# A nanobody against a Rotaria ADP-ribosyltransferase

The surface this nanobody covered was a patchwork of loops, helices and short stretches of strand, where aromatic and aliphatic side chains lay among lysines and exposed backbone. It belongs to an NAD(P)(+)--arginine ADP-ribosyltransferase from Rotaria sp. Silwood1. All the structures and outcomes here were predicted by computer, and none was checked by experiment.

Target sequence: MSSKVNPRLASAPIGQEPLQFLKAIKGYEKEPIVSLEQVCEPLHGILDELNENIQIAKMNCTRPSDGLTQDESAAIHIYTMEWDESESSLYAKLNRILRAPERRLLKPWFRYLKLFLTALYKLPSVDCQLWRGVKEDLSHLYPKGEFRIWWSFSSCTTALDVLQRPNFIGKSGTRTLFSIEGSKCGKNISRHSYYQHEDEILLLPGTYLQAQRN

Starting nanobody (VHH, 124 residues): QVQLVESGGGSVQAGGSLRLSCAASGSTLSKYLMAWFRQAPGKGREGVAVIGGLAFYDDAVKGRFTISQDNAKNTLYLQMNSLKPEDTAMYYCAAADKGLGVFGWTDDLVYKYWGQGTQVTVSS

Computed backbone of the complex, before any changes:
Amino acid sequence: MSSKVNPRLASAPIGQEPLQFLKAIKGYEKEPIVSLEQVCEPLHGILDELNENIQIAKMNCTRPSDGLTQDESAAIHIYTMEWDESESSLYAKLNRILRAPERRLLKPWFRYLKLFLTALYKLPSVDCQLWRGVKEDLSHLYPKGEFRIWWSFSSCTTALDVLQRPNFIGKSGTRTLFSIEGSKCGKNISRHSYYQHEDEILLLPGTYLQAQRN
Amino acid sequence: QVQLVESGGGSVQAGGSLRLSCAASGSTLSKYLMAWFRQAPGKGREGVAVIGGLAFYDDAVKGRFTISQDNAKNTLYLQMNSLKPEDTAMYYCAAADKGLGVFGWTDDLVYKYWGQGTQVTVSS
Repeated sequence: MSSKVNPRLASAPIGQEPLQFLKAIKGYEKEPIVSLEQVCEPLHGILDELNENIQIAKMNCTRPSDGLTQDESAAIHIYTMEWDESESSLYAKLNRILRAPERRLLKPWFRYLKLFLTALYKLPSVDCQLWRGVKEDLSHLYPKGEFRIWWSFSSCTTALDVLQRPNFIGKSGTRTLFSIEGSKCGKNISRHSYYQHEDEILLLPGTYLQAQRN
Repeated sequence: QVQLVESGGGSVQAGGSLRLSCAASGSTLSKYLMAWFRQAPGKGREGVAVIGGLAFYDDAVKGRFTISQDNAKNTLYLQMNSLKPEDTAMYYCAAADKGLGVFGWTDDLVYKYWGQGTQVTVSS
């Protein structure tokens, strides 16, 4: 049985991040913290197989670590799960909308975002010695000294050797590797992720970066 | 653990200016994402401005308010120009882990440390 790789690390959509400044979003912070089923109700018209994947996530998160409730841990877990097509997965659709200038398209996601972000905020922040990569040349978008903002959730790893495996981005061919440094910059989601082996660190939307070198 | 104390509030006529200060002790501001929040009577607490390398503003204050910090003095500032009666509120200084991205900067759950607030009143 071939093992599936974490697509957020292997096929990171870094090249799809807009260069333009996106407007802040208001309103999601007022949503109540309720069950995963309830926060996903507005998403049934957007996501296929949602009931099945909610059940899987909750079954996998019955005794969550880090002081999270089952619903909070499951909100992280379902974010990391892969639907039959990668573009149909929750993470893929959410991150595409987060990169879009039409911020009102996030409204059906507000209840899920409140639960998901609340769960992430409860996790301890980790110092950044992180890697992220993509199989394309993005160096022209990151000139030294300029700021860039990653508007979607960004998956990183502490383990460069994970990215260098052939089924991730490998060691040869066109690629861009980002070495990300900073204090308290990300959240280790490994204990709540479908992909527990990859030391996945999640950077939250609106992470700003300043290029220090090529 | 950082402690935050706001000052510089007061009463001013519409069109006037005020400069709020937030003195930090116990830790350095450079370790944090620093923000100003405000709470008007009968409303929830809302984000005004945030700084953590770049500055971001609520649309209602963009172009009128400027957030800045002086790391040598360990002090956060909010320069408020062209004040309007709707700017009347209690203003709070807040700190969060620096790397937490600016998408959710308006969510007060992000911020671990808060000052006690300083009142700003803008009359017509």

Residues are numbered sequentially along each chain, not by an antibody scheme. In the starting model, the binder's CDR3 ran across the site, meeting the target's S125 and K184, its backbone at P205 and G206, and its helical residues Y28, E29, K114 and Y121. CDR2 lay against the target's F21, F147 and I149, while the binder's D58 and framework E46 formed salt bridges with the target's K26. Substitutions were made only in the binder, and each mutant was built on and compared with the current lead, initially this starting design.

## CDR3 and the CDR2 flank

F103Y likely made a poorer binder than the current lead. In CDR3, F103 had packed against the target's I25, L98, L106 and P205 and made a backbone hydrogen bond with P205. The tyrosine mutant could not be placed reliably on the target. Its hydroxyl may have lengthened the ring into a greasy space that offered no polar partner.

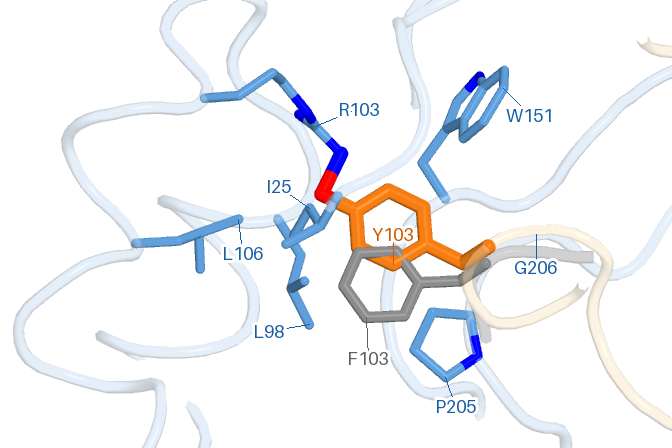
F103Y beside the target's I25, L98, L106 and P205, with the old side chain gray, the new one orange and target residues blue. Throughout, dashed lines are the polar contacts of just the one model drawn; some don't hold up in repeat predictions, and the text doesn't count them.

For G52T/L100Y, the predicted affinity held steady. Position 52 in CDR2 only grazed the target's Y208 as either residue. In CDR3, L100 had just brushed the target's L204, whereas the tyrosine packed against Y121, K187 and L204. Meanwhile the binder's L54 lost the target's F147, and its F56 lost F21. Gains on one loop may have been offset on the other, and neither substitution was kept.

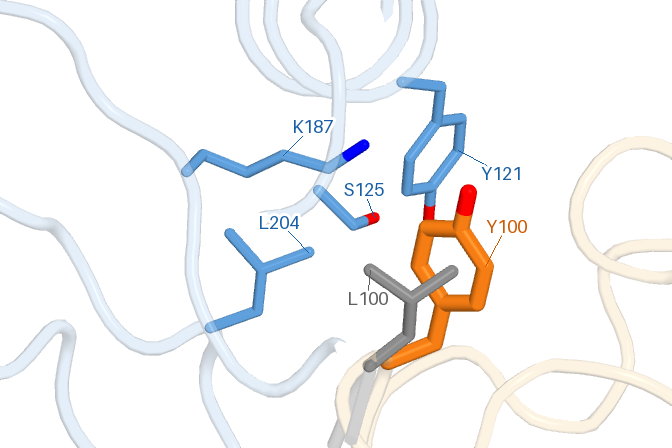
L100Y with the target's Y121, S125, K187 and L204.

D58S was predicted to leave the nanobody binding less tightly. This CDR2 aspartate had paired with the target's K26, and with serine no dependable model of the complex emerged. Serine is shorter and uncharged, so the lost salt bridge was the natural explanation.

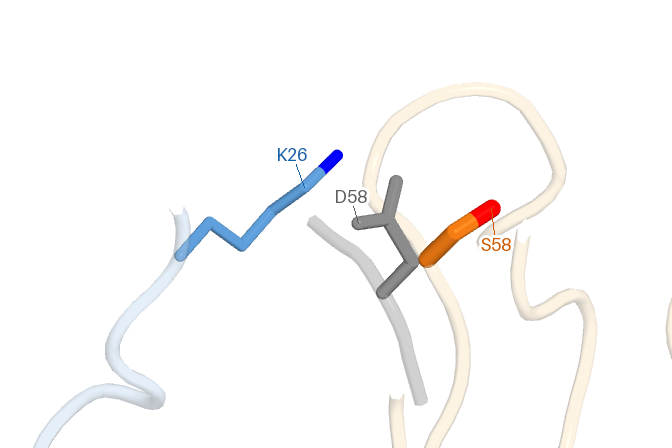
D58S and the target's K26.

The expected effect of L109G was that binding got neither stronger nor weaker. This CDR3 leucine had been at the margin of the target's K114, and glycine made no consistent contact. The side chain apparently contributed little at this stage, and the current lead kept its leucine.

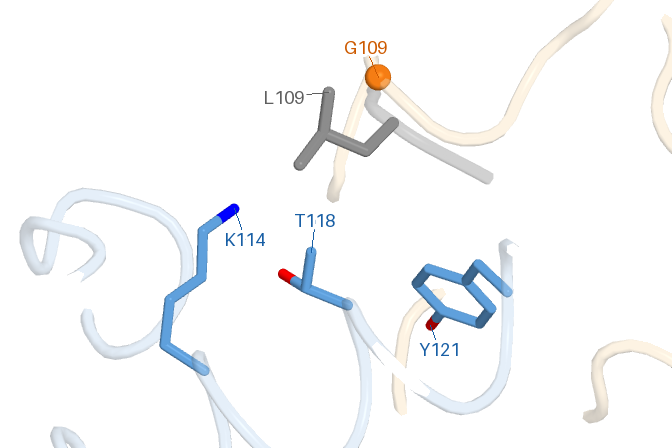
L109G near the target's K114, T118 and Y121.

L54K/D58A likely gave a far poorer binder. L54 had rested on the target's F147 and D58 had bridged to K26, but the mutant's position on the target was uncertain. It again lacked the carboxylate, and it also put a positive charge where a leucine had met an aromatic ring. Both changes could have hurt, and their shares could not be separated.

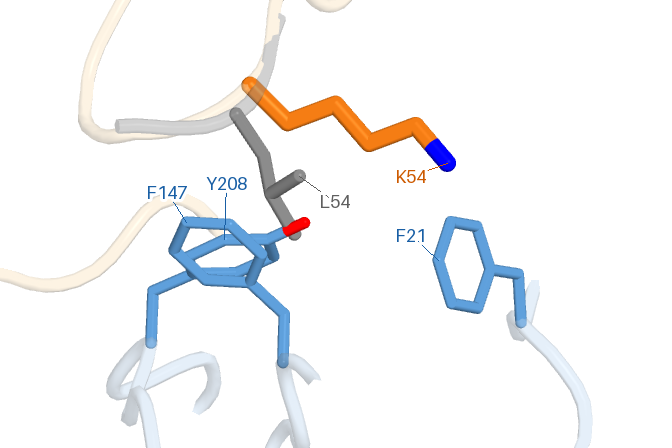
L54K with the target's F21, F147 and Y208.

## CDR3 along the helices and neighboring loops

With V110P, the predicted affinity improved greatly, and this mutant became the current lead. Valine and proline both packed on the target's helical Y121, so the contact alone did not explain the gain. Proline sits well against aromatic rings and restricts its own backbone, and it may have held this end of CDR3 in a shape suited to the site.

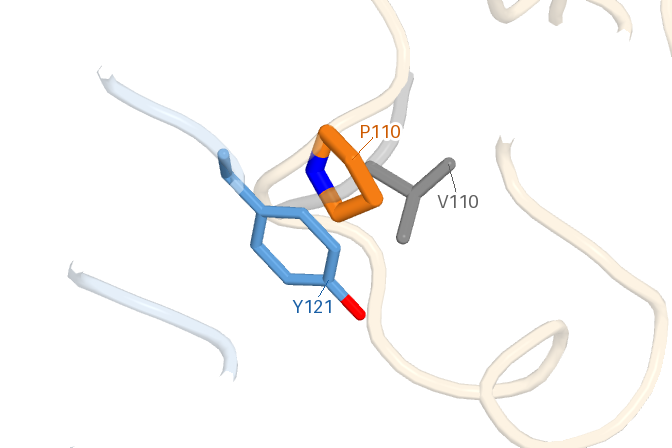
V110P against the target's Y121.

F103T was predicted to make the nanobody bind more tightly, and it was carried forward. In the V110P background, the phenylalanine had packed among the target's I25, Y28, L98, L106, L113, L117 and P205. Threonine gave up much of that packing but stayed against I25 and P205. It kept the backbone hydrogen bond with P205, added one with I25, and made further hydrogen bonds to the backbone of P205 and G206. The binder's D107 also gained packing on the target's Y28.

A small hydroxyl-bearing residue seemed to suit this exposed main chain better than a large ring did. Tyrosine had offered a hydroxyl too, but presumably too far out to serve the same purpose.

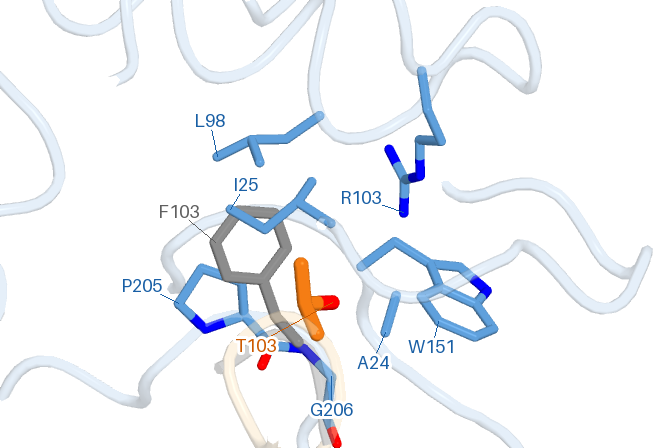
F103T with the target's A24, I25, L98, P205 and G206.

The predicted effect of G52V/T106Y was stronger binding, and both substitutions joined the current lead. Valine at 52 remained at the fringe of the target's Y208, as glycine had been. In CDR3, T106 had hydrogen-bonded to the target's E29, while the tyrosine lay across A24, K26 and E29. An aromatic ring can cover the aliphatic stems of such charged residues, which made position 106 the more plausible source of the gain, although neither substitution was tested alone.

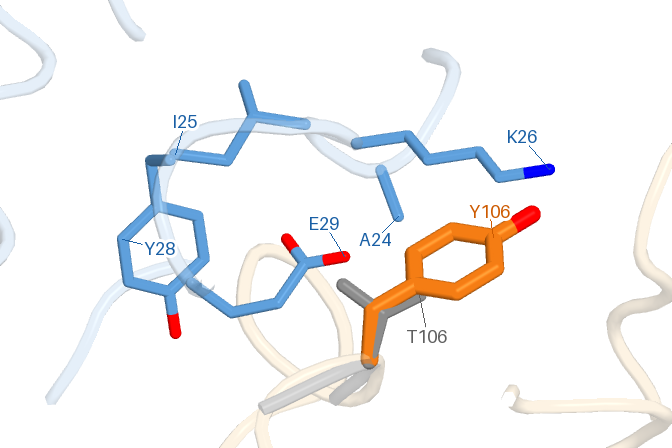
T106Y with the target's A24, I25, K26, Y28 and E29.

G99S/D107F was likely a much poorer binder than the current lead. In CDR3, G99 had made a backbone hydrogen bond with the target's K184, and D107 had packed on Y28 and E29 while forming a salt bridge with K114. The mutant yielded no trustworthy complex. Phenylalanine could not replace the charge pair, and serine may have disturbed a turn that depended on glycine, so either could have been responsible.

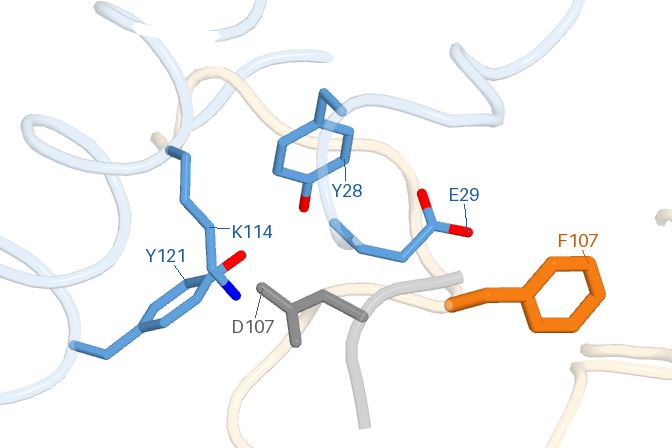
D107F laid onto the earlier design's pose, with the target's Y28, E29, K114 and Y121.

For T103L/Y106E, the computed affinity declined sharply. Leucine still packed on the target's I25 and P205, but threonine's hydrogen bonds to I25, P205 and G206 were gone. Glutamate only skimmed the target's K23, A24 and K26, where tyrosine had covered A24, K26 and E29. The binder's G104 also lost its backbone hydrogen bond to Y28, and its L109 lost packing on T118. Nearby lysines were apparently not enough to make an acid useful at 106, though the loss could not be assigned to one position.

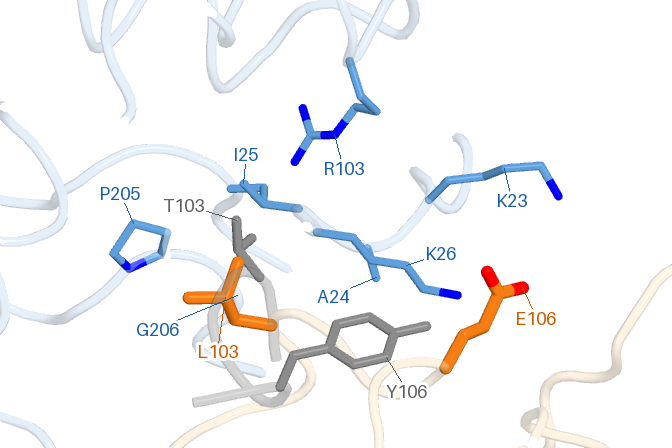
T103L/Y106E with the target's K23, A24, I25, K26, P205 and G206.

G99F/L109P was expected to leave the nanobody binding far less tightly. The current lead had G99 bonded to the backbone of the target's K184 and L109 against the helical T118, whereas the mutant had no well-defined placement. A ring at 99 may have crowded the K184 loop, and a proline just before the binder's P110 may have distorted CDR3. Both glycine replacements at 99 fared badly, but each came with another substitution.

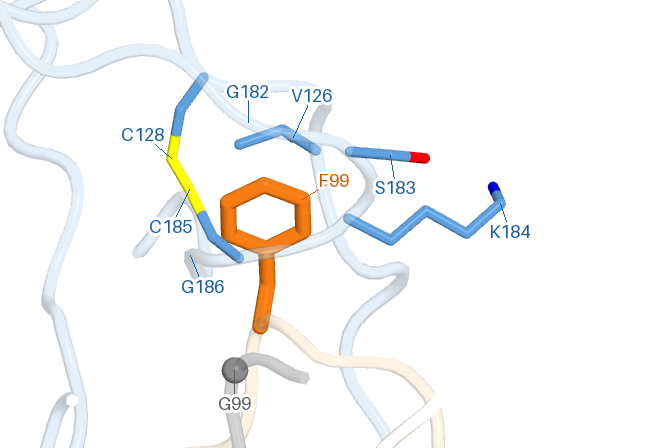
G99F laid onto the earlier design's pose, with the target's V126, C128 and residues G182 to G186.

## The middle of CDR3 and the target's backbone

The predicted effect of Y106W was much weaker binding. Tryptophan kept the packing on the target's K26 but lost A24 and E29. The binder's T103 gained packing and a backbone hydrogen bond with Y28 while losing its bond with I25, and in CDR2, L54 came away from the target's F21 and Y208. The larger indole seemed to shift the nanobody's seating, suggesting that tyrosine's shape mattered as well as its aromatic character.

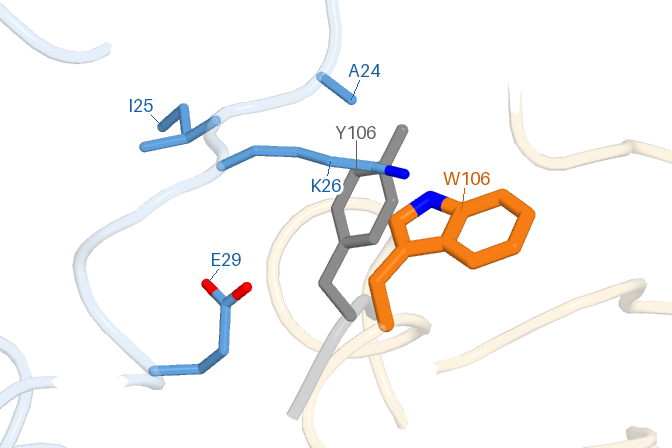
Y106W with the target's A24, I25, K26 and E29.

G104F/Y106P likely produced a far poorer binder. G104 had made a backbone hydrogen bond to the target's Y28. Phenylalanine instead packed among I25, Y28, L113, L117, F153 and P205, much of the hydrophobic area that the binder's F103 had once reached. Proline at 106 made no lasting contact in place of tyrosine's with A24, K26 and E29. The new packing evidently did not make up for what was lost, perhaps including a loop shape that glycine had allowed.

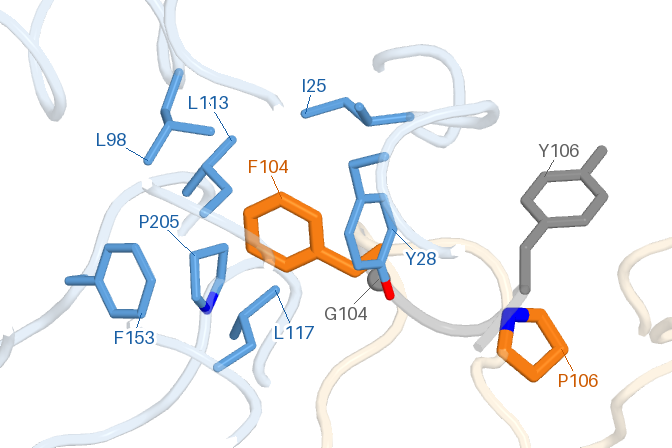
G104F/Y106P with the target's I25, Y28, L98, L113, L117, F153 and P205.

With D107W, the predicted affinity fell steeply. The aspartate had fitted against the target's Y28 and E29 and paired with K114, and the tryptophan mutant could not be positioned with confidence. Here position 107 was changed alone. Together with the earlier mutant carrying D107F, the result suggested that a bulky neutral ring was a poor substitute for a compact acid beside this lysine.

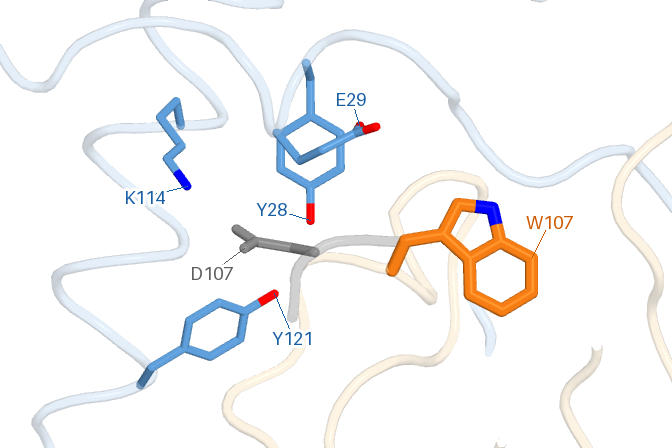
D107W laid onto the earlier design's pose, with the target's Y28, E29, K114 and Y121.

V102I was predicted to leave the nanobody binding just as tightly. Isoleucine preserved the backbone hydrogen bond and packing with the target's G206, though not valine's packing on W151. The main-chain pairing seemed to tolerate either branched side chain, and valine stayed in the current lead.

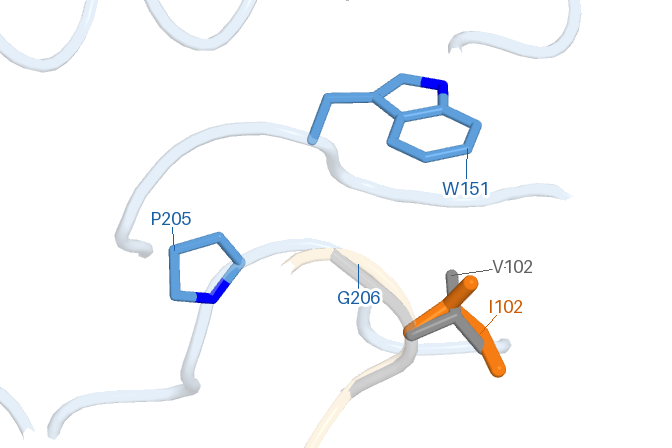
V102I with the target's W151, P205 and G206.

The modelled effect of G101L was that binding got considerably weaker. Glycine had lightly touched the target's P205, G206 and T207. Leucine packed on L204 and P205, and the binder's V102 gained contacts with F21 and Y208. However, its T103 lost the backbone hydrogen bond with P205, and its L54 lost the target's F21. The added side chain may have pushed CDR3 out of register with the target's main chain.

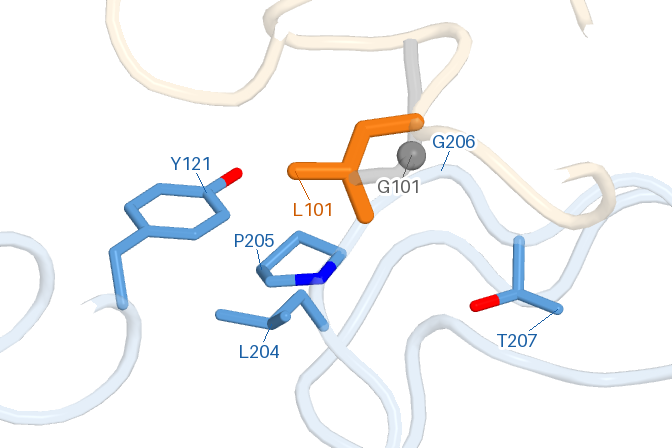
G101L with the target's Y121 and residues L204 to T207.

## What this surface asks of a binder

The best design overall carried G52V/F103T/T106Y/V110P. It was predicted to bind far better than the starting nanobody, with a confidently modelled interface.

Final sequence: QVQLVESGGGSVQAGGSLRLSCAASGSTLSKYLMAWFRQAPGKGREGVAVIVGLAFYDDAVKGRFTISQDNAKNTLYLQMNSLKPEDTAMYYCAAADKGLGVTGWYDDLPYKYWGQGTQVTVSS

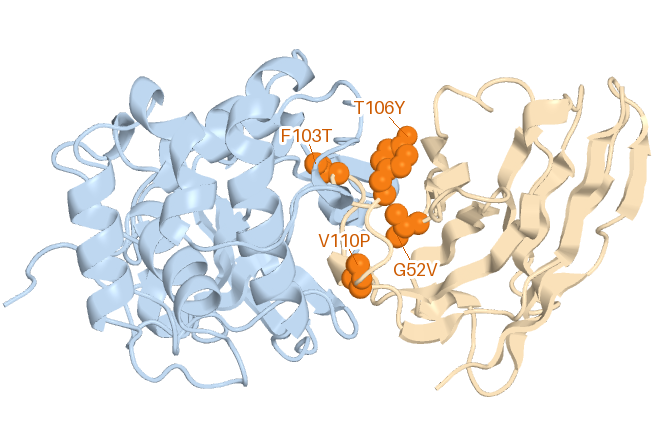
The whole final complex, with the target pale blue, the binder pale orange and side chains that differ from the start as orange spheres.

The predictions favored a CDR3 that lay close against the target's backbone. The binder's V102 paired with G206, and a small polar threonine at 103 bonded to I25, P205 and G206. Glycines at the binder's 99, 101 and 104 appeared worth keeping, with direct evidence only for 101. Around this core, the models preferred tyrosine at 106 across the target's A24, K26 and E29, and proline at 110 against Y121.

They also favored aspartates at the binder's 58 and 107, facing the target's K26 and K114. The final model was completed by the binder's D59 pairing with K23, D97 hydrogen-bonding to S125, and the hydrophobic L54 and F56 covering F21, Y208 and I149. There was some latitude at the binder's 52, 100 and 102, and at 109 for glycine in the starting background.

The changes to avoid, on these predictions, were removing the acid at 58 or 107, placing tyrosine at 103 or tryptophan at 106, and adding bulk to the CDR3 glycines. Extra hydrophobic packing did not pay when it came at the expense of hydrogen bonds to the target's backbone.